User: What surface of this target, an AraC family transcriptional regulator from Pseudomonadota, does my minibinder cover?

Target: MKTLKMLIVRSRDILKKDVLIKDILFYLNNNYREKITLEQLSKKFRASVSYICHEFTKEYRISPINYVIQRRMTEAKWSLTNTELSQAEISWRVGYENVDHFAKLFLRHVGCSPSDYRRQFKNCFAEQEILSEFPQPVSLAG

Starting binder: SRPMTLAELRAVRRVYKVLAAELERQIAAVGGGRDRIALDIELGELRKAFFDIVDQYFKDVREAAARAQ

The predicted pose of the binder on its target:
């Protein structure tokens, strides 16, 4: 009886930890555009900052705050390559009010400037590549 | 370790675009709630995976250009 009860309790603790870390990831993915602090995470998930940082980093090999930065950079890359939005508009869209700060973070995390990223992507995927993904305009005419 | 060719990158992008379009369609069809949020995470992970590949390709191109000079 004691041994079985102890196994049940340990199983619940393991499952609870898995759920917590996945719930934090879920929250970051859906709220990365807003200001996120470790204090907010601690309060929301009712766990210490130290515990959250340690367990999240153990699981994902990146801190929660750096994960937010990476998630924002991924969305910025998408906007740079899929839209004609300016750097300022992209900066605001992904959660940075200061476009110069955004550009510095992008360079640090991505390895080139936002404008260089857009230019090089366009060079790789010129109009010919885009047309191959859609029906040819001539085929619509006949 | 072997640098990706442009043709290979274009093939990766084609697959990415098909998968992303399907997720976007599913997100639009679900409307909202927990199912939409799970699909949003999956799309974000797909985008990250694709752009990590693009980043590596750009790095390799820059390094090759530096060696040629």

Advisor: It covers a largely helical face. The binder's second helix runs from the target's Phe26 past Trp78 to Tyr117 and Phe121, while its first helix meets Cys124 and Phe125. Structures and outcomes here are computed, not measured, with each mutation's effect inferred from how a model rates the predicted interface.

Mutated residues are always the binder's, and their partners the target's. Each design is compared with the template, the best design so far.

User: What about glutamate in place of Arg13 and glutamine in place of Glu45?

Advisor: Arg13 rests on Phe121 and Phe125, and Glu45 hydrogen-bonds to Tyr67. The pair is predicted to be very damaging. Glu13 keeps only Phe125 and Gln45 loses Tyr67, though either mutation could be responsible.

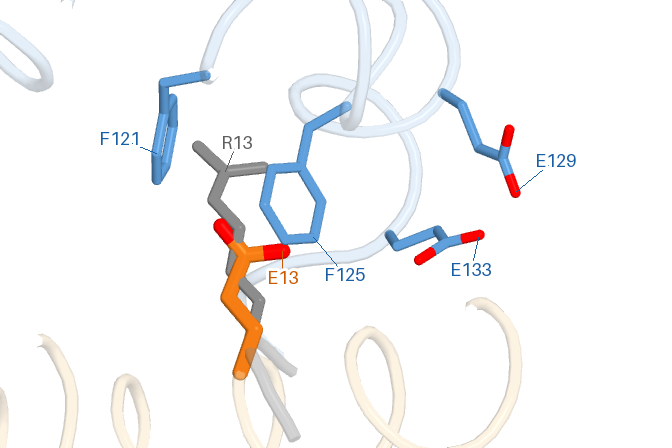
Glutamate in place of Arg13 near Phe121 and Phe125, with the old side chain gray, the new orange and target residues blue. These views use one predicted model apiece and draw its polar contacts as dashes; some don't hold up in repeat predictions, and the text doesn't count them.

User: And aspartate in place of Glu45, tyrosine in place of Phe50 and alanine in place of Phe51?

Advisor: Besides the Glu45 bond, Phe50 touches Phe121, and Phe51 lies against Lys77, Trp78, Thr81 and Tyr117. This design is predicted to be severely damaging, with no reliable binding arrangement. Losing the Phe51 ring plausibly leaves a gap.

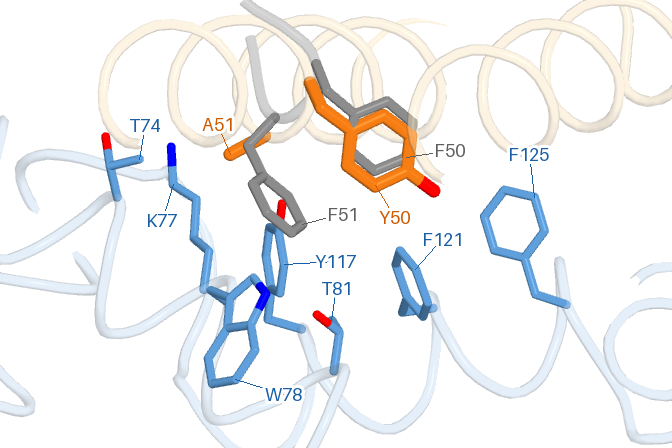
Alanine in place of Phe51 and tyrosine in place of Phe50, overlaid on the template's pose near Trp78 and Phe121.

User: Valine in place of Phe51, glutamate in place of Asp55 and serine in place of Phe58?

Advisor: One turn beyond Phe51, Asp55 forms a salt bridge with Lys77 and a hydrogen bond with Tyr117. Phe58 covers Tyr117, Gln120 and Phe121. The mutations are predicted to be highly damaging. The binder's placement becomes uncertain, perhaps because two large rings disappear together.

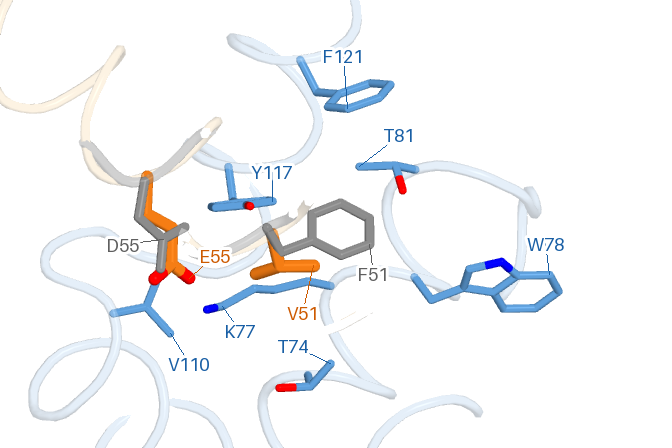
Valine in place of Phe51 and glutamate in place of Asp55, overlaid on the template's pose near Lys77 and Tyr117.

User: Asparagine in place of Asp55, with leucine in place of Phe58?

Advisor: These alter the same salt bridge and aromatic contact. Though conservative, they are predicted to be very damaging, and no dependable pose emerges. The charge, the ring or both may be needed.

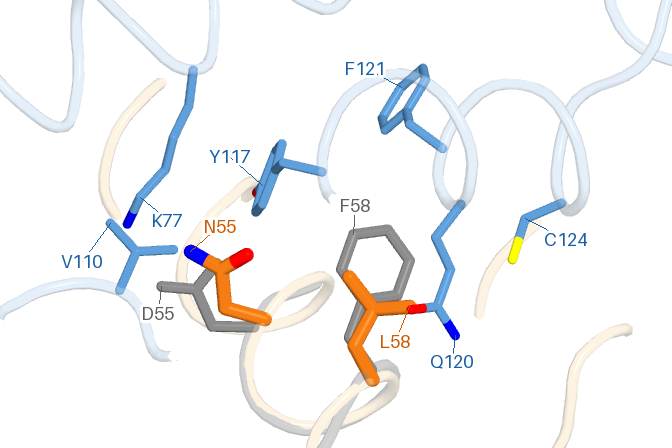
Leucine in place of Phe58 and asparagine in place of Asp55, overlaid on the template's pose near Lys77, Tyr117 and Phe121.

User: Asparagine in place of Asp40, aspartate in place of Phe50 and arginine in place of Val61?

Advisor: Asp40 and Val61 only graze Arg71 and Gln120, while Phe50 meets Phe121. The set is predicted to be strongly damaging, leaving the docking unresolved. A charge against Phe121 is a likely cause.

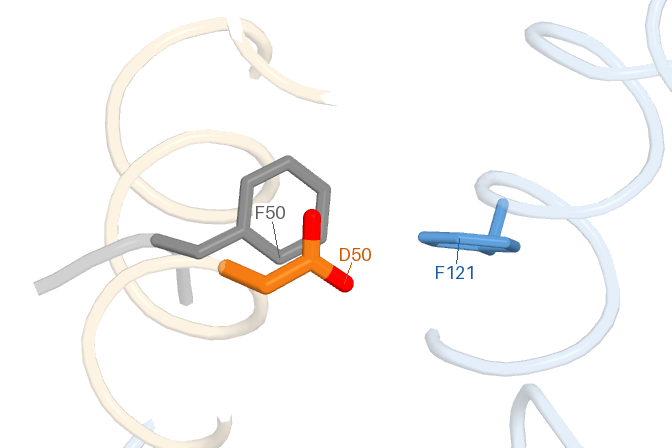
Aspartate in place of Phe50, overlaid on the template's pose beside Phe121.

User: Histidine in place of Arg13, lysine in place of Glu45 and glutamine in place of Tyr57?

Advisor: The originals contact Phe121 and Phe125, Tyr67, and Cys124, respectively. This combination is predicted to be advantageous and becomes the template. His13 keeps both phenylalanines, Lys45 and Gln57 have no lasting partner, and the binder's Ala38 gains Phe26 as its Phe51 loses Thr81. The contacts do not explain the gain, but the Tyr67 bond appears dispensable.

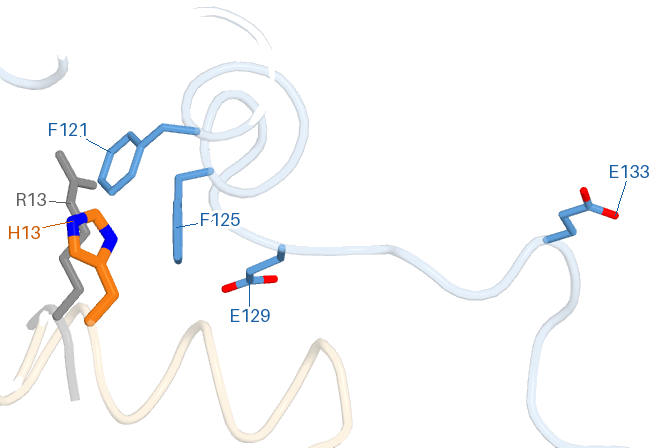
Histidine in place of Arg13 beside Phe121 and Phe125.

User: Glutamine in place of Arg10 and glutamate in place of Arg36?

Advisor: Arg10 hydrogen-bonds to the Cys124 backbone and leans on Phe125; Arg36 has no consistent partner. The pair is predicted to be damaging. Gln10 keeps both contacts and Glu36 makes none, so the contacts offer no explanation.

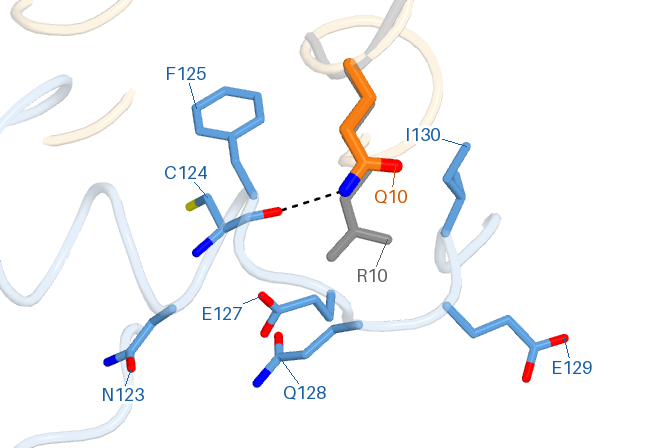
Glutamine in place of Arg10 near Cys124, Phe125 and Glu127.

User: Glutamine in place of Ile41, lysine in place of Arg47 and leucine in place of Lys48?

Advisor: Ile41 touches Leu25, Phe26 and Asn29. Arg47 pairs with Glu75 and lies on Trp78, and Lys48 meets Gln70. Together the mutations are predicted to be very damaging. Lys47 keeps its partners and Leu48 adds Thr74, but Gln41 retains only Asn29. The binder shifts, and its Arg34 loses Asp23 and Phe26, suggesting that this end loosens.

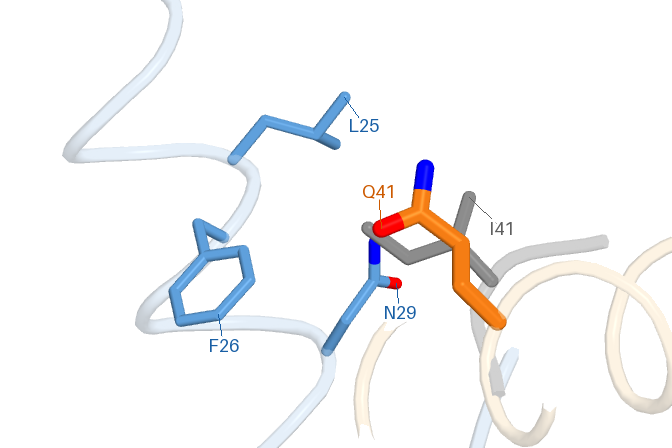
Glutamine in place of Ile41 near Leu25, Phe26 and Asn29.

User: Isoleucine in place of Arg10 and tyrosine in place of Arg34?

Advisor: Arg10 holds Cys124 and Phe125, while Arg34 bridges to Asp23 and touches Phe26. This design is predicted to be markedly damaging. In a shifted pose, Ile10 meets Gln128 instead and Tyr34 keeps only Phe26. Losing polar links at both ends probably contributes.

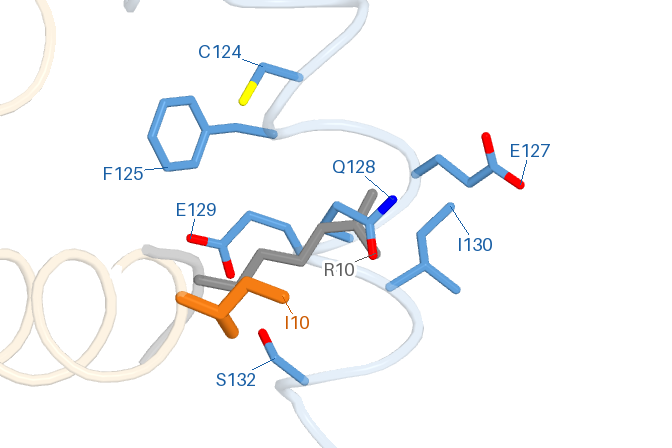
Isoleucine in place of Arg10 near Cys124, Phe125 and Gln128.

User: Arginine in place of Lys17 and threonine in place of Ile37?

Advisor: Lys17 has no regular partner, and Ile37 sits against Phe26 and Asn30. The pair is predicted to be advantageous, so it enters the template. Arg17 brushes Glu129, while Thr37 keeps both contacts and hydrogen-bonds to Asn30. Its mix of methyl and hydroxyl may suit this partly polar site.

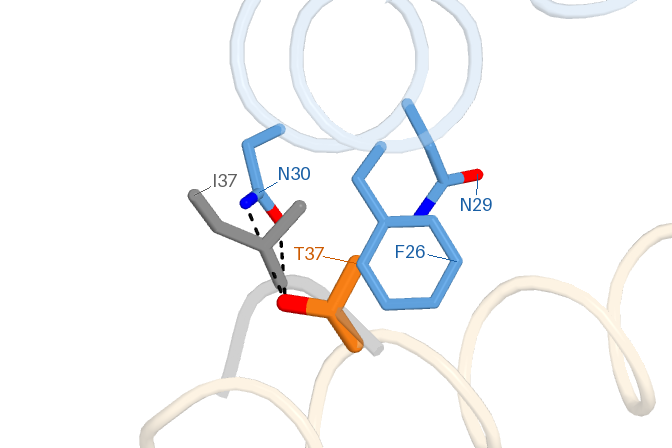
Threonine in place of Ile37 beside Phe26 and Asn30.

User: Lysine in place of Leu9, leucine in place of Phe51 and tyrosine in place of Phe58?

Advisor: Leu9 touches Phe125, Phe51 meets Lys77, Trp78 and Tyr117, and Phe58 spans Tyr117, Gln120 and Phe121. The trio is predicted to be heavily damaging. The binder moves, and Lys9 takes over the Cys124 backbone bond from its Arg10. Leu51 and Tyr58 both lose Tyr117, and Tyr58 also loses Phe121, which may outweigh new contacts elsewhere.

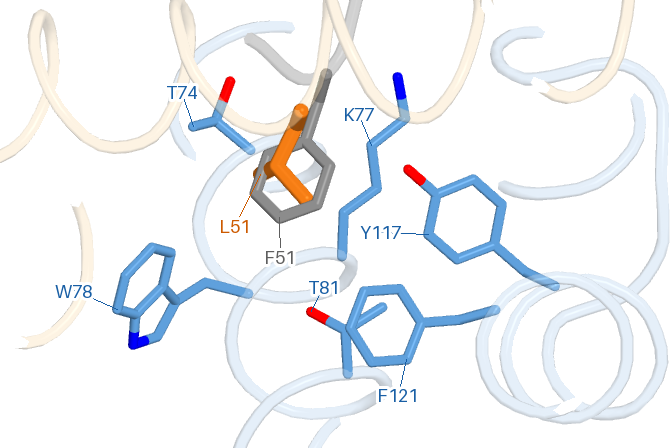
Leucine in place of Phe51 near Lys77, Trp78 and Tyr117.

User: Methionine in place of Ala38, valine in place of Arg47 and leucine in place of Lys48?

Advisor: Their respective partners are Phe26, Glu75 and Trp78, and Gln70. The set is predicted to be very damaging. Leu48 keeps Gln70, but the pose changes, Met38 loses contact, Val47 moves to Thr74 and Pro137, and the binder's Thr37 leaves Asn30. The missing Glu75 salt bridge may be part of the cost.

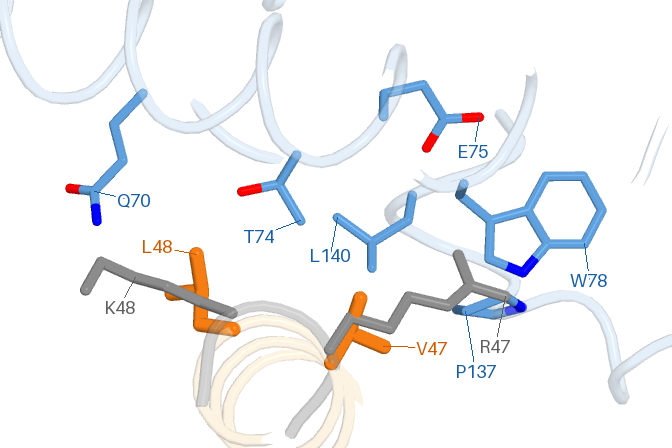
Valine in place of Arg47 and leucine in place of Lys48 near Gln70, Glu75 and Trp78.

User: Serine in place of Ile41 and isoleucine in place of Phe51?

Advisor: Ile41 lies by Leu25, Phe26 and Asn29, and Phe51 by Lys77, Trp78 and Tyr117. These mutations are predicted to be tolerated, with little net change, and the template stays. Ser41 just reaches Asn30, and Ile51 trades Tyr117 for Thr74. The binder repositions, its His13 gaining Asn82 and its Ala20 gaining Trp78, which may offset the losses.

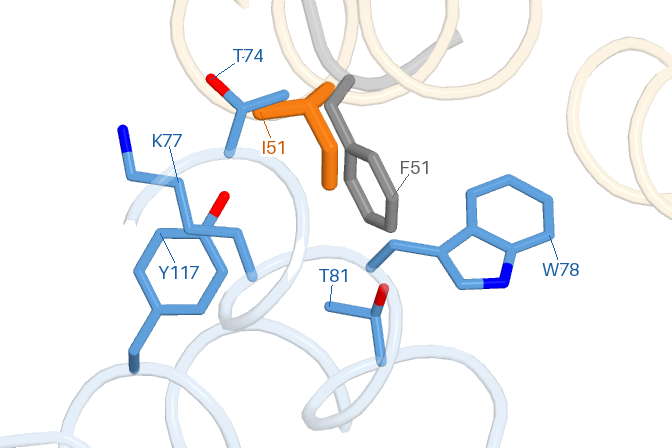
Isoleucine in place of Phe51 near Thr74, Lys77 and Trp78, with the old binder overlaid on the new pose.

User: Histidine in place of Gly44 and tyrosine in place of Gln57?

Advisor: Gly44 scarcely reaches Thr74, and Gln57 lacks a stable partner. This design is predicted to be advantageous and is carried forward. His44 nestles among Tyr67, Gln70, Arg71 and Thr74, hydrogen-bonding to Gln70, while Tyr57 regains Cys124. Both probably fill unused space.

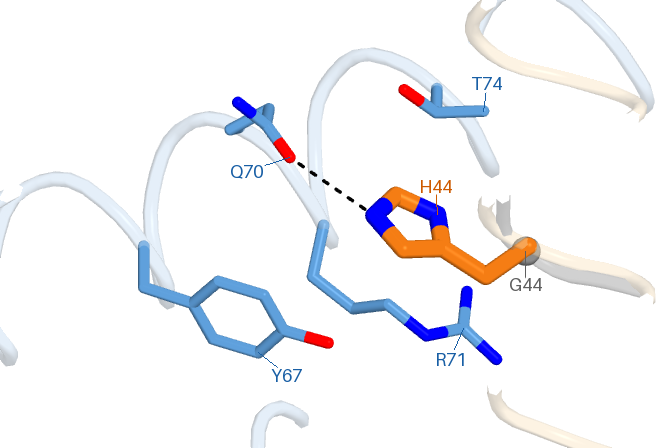
Histidine in place of Gly44 among Tyr67, Gln70, Arg71 and Thr74.

User: Tryptophan in place of Tyr16, serine in place of Phe51 and valine in place of Tyr57?

Advisor: Tyr16 skims Trp78, Phe51 occupies its site by Trp78, and Tyr57 touches Cys124. The combination is predicted to be severely damaging. Trp16 stays marginal, Ser51 keeps only Lys77, and Val57 loses contact. Serine is probably too small and polar here.

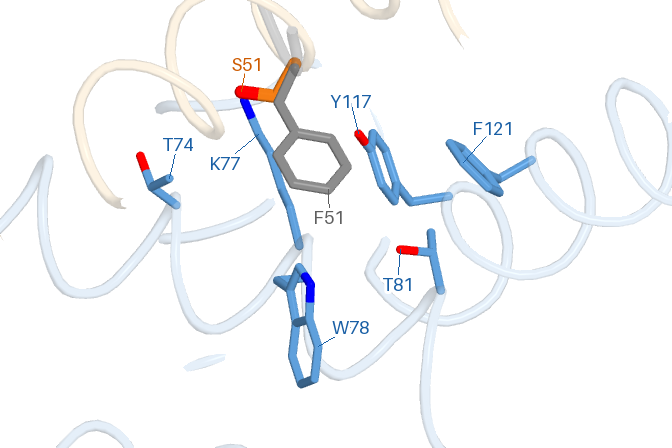
Serine in place of Phe51 near Lys77, Trp78 and Tyr117.

User: Arginine in place of Leu9, asparagine in place of Asp40 and valine in place of Ile41?

Advisor: Leu9 touches Cys124 and Phe125, Asp40 grazes Asn29, and Ile41 meets Leu25, Phe26 and Asn29. Predicted to be tolerated, this roughly neutral design leaves the template unchanged. Asn40 stays peripheral and Val41 loses only Leu25. Arg9 assumes the Cys124 backbone bond from the binder's Arg10, apparently a fair exchange.

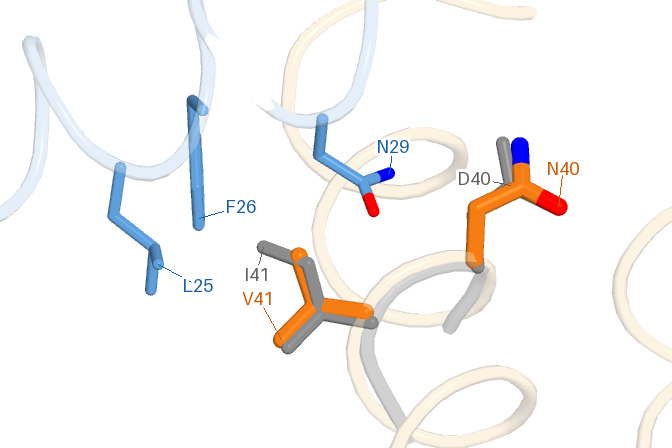
Valine in place of Ile41 and asparagine in place of Asp40 near Leu25, Phe26 and Asn29.

User: Aspartate in place of Arg47 and tyrosine in place of Phe51?

Advisor: Both originals touch Trp78, and Arg47 also pairs with Glu75. The mutations are predicted to be very damaging, with no convincing pose. Asp47 may repel Glu75, and the added hydroxyl may crowd position 51.

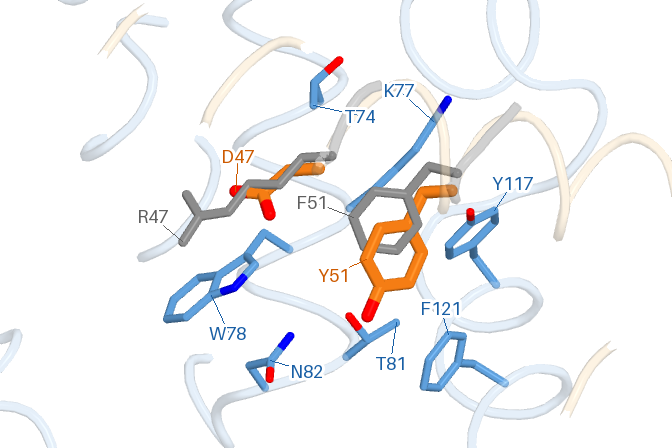
Tyrosine in place of Phe51 and aspartate in place of Arg47, overlaid on the template's pose near Lys77, Trp78 and Tyr117.

User: Which design is best overall, and what does this target want?

Advisor: The best carries His13, Arg17, Thr37, His44 and Lys45, with Tyr57 restored. Its interface is confidently modelled and predicted to be far better than the starting one.

Final binder: SRPMTLAELRAVHRVYRVLAAELERQIAAVGGGRDRTALDIELHKLRKAFFDIVDQYFKDVREAAARAQ

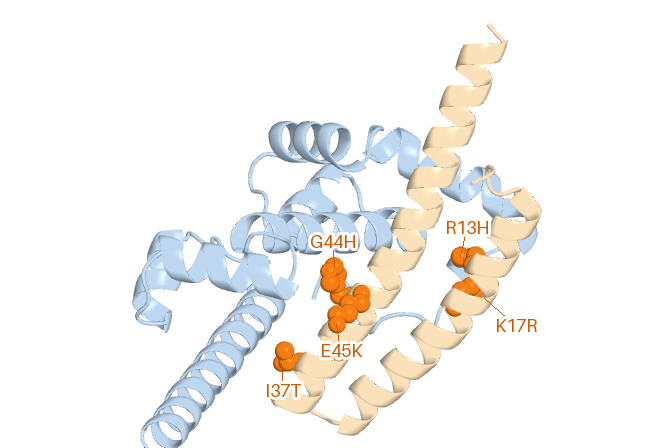
The final complex, with the target pale blue, the binder pale orange and side chains differing from the start as orange spheres.

The predictions favor a hydrophobic core of binder Phe50, Phe51 and Phe58 against the target's Trp78, Tyr117 and Phe121, flanked by Arg47 pairing with Glu75 and Asp55 with Lys77. They also favor binder His44 by Gln70, Thr37 by Asn30, Arg34 by Asp23, and Arg10 and His13 by Phe125. Position 41 seems more forgiving, and isoleucine can serve at 51 in a shifted pose.

They disfavor small or polar residues in the core and acidic residues at binder positions 13, 47 and 50. Because the mutations come in groups, each single-position preference remains an inference.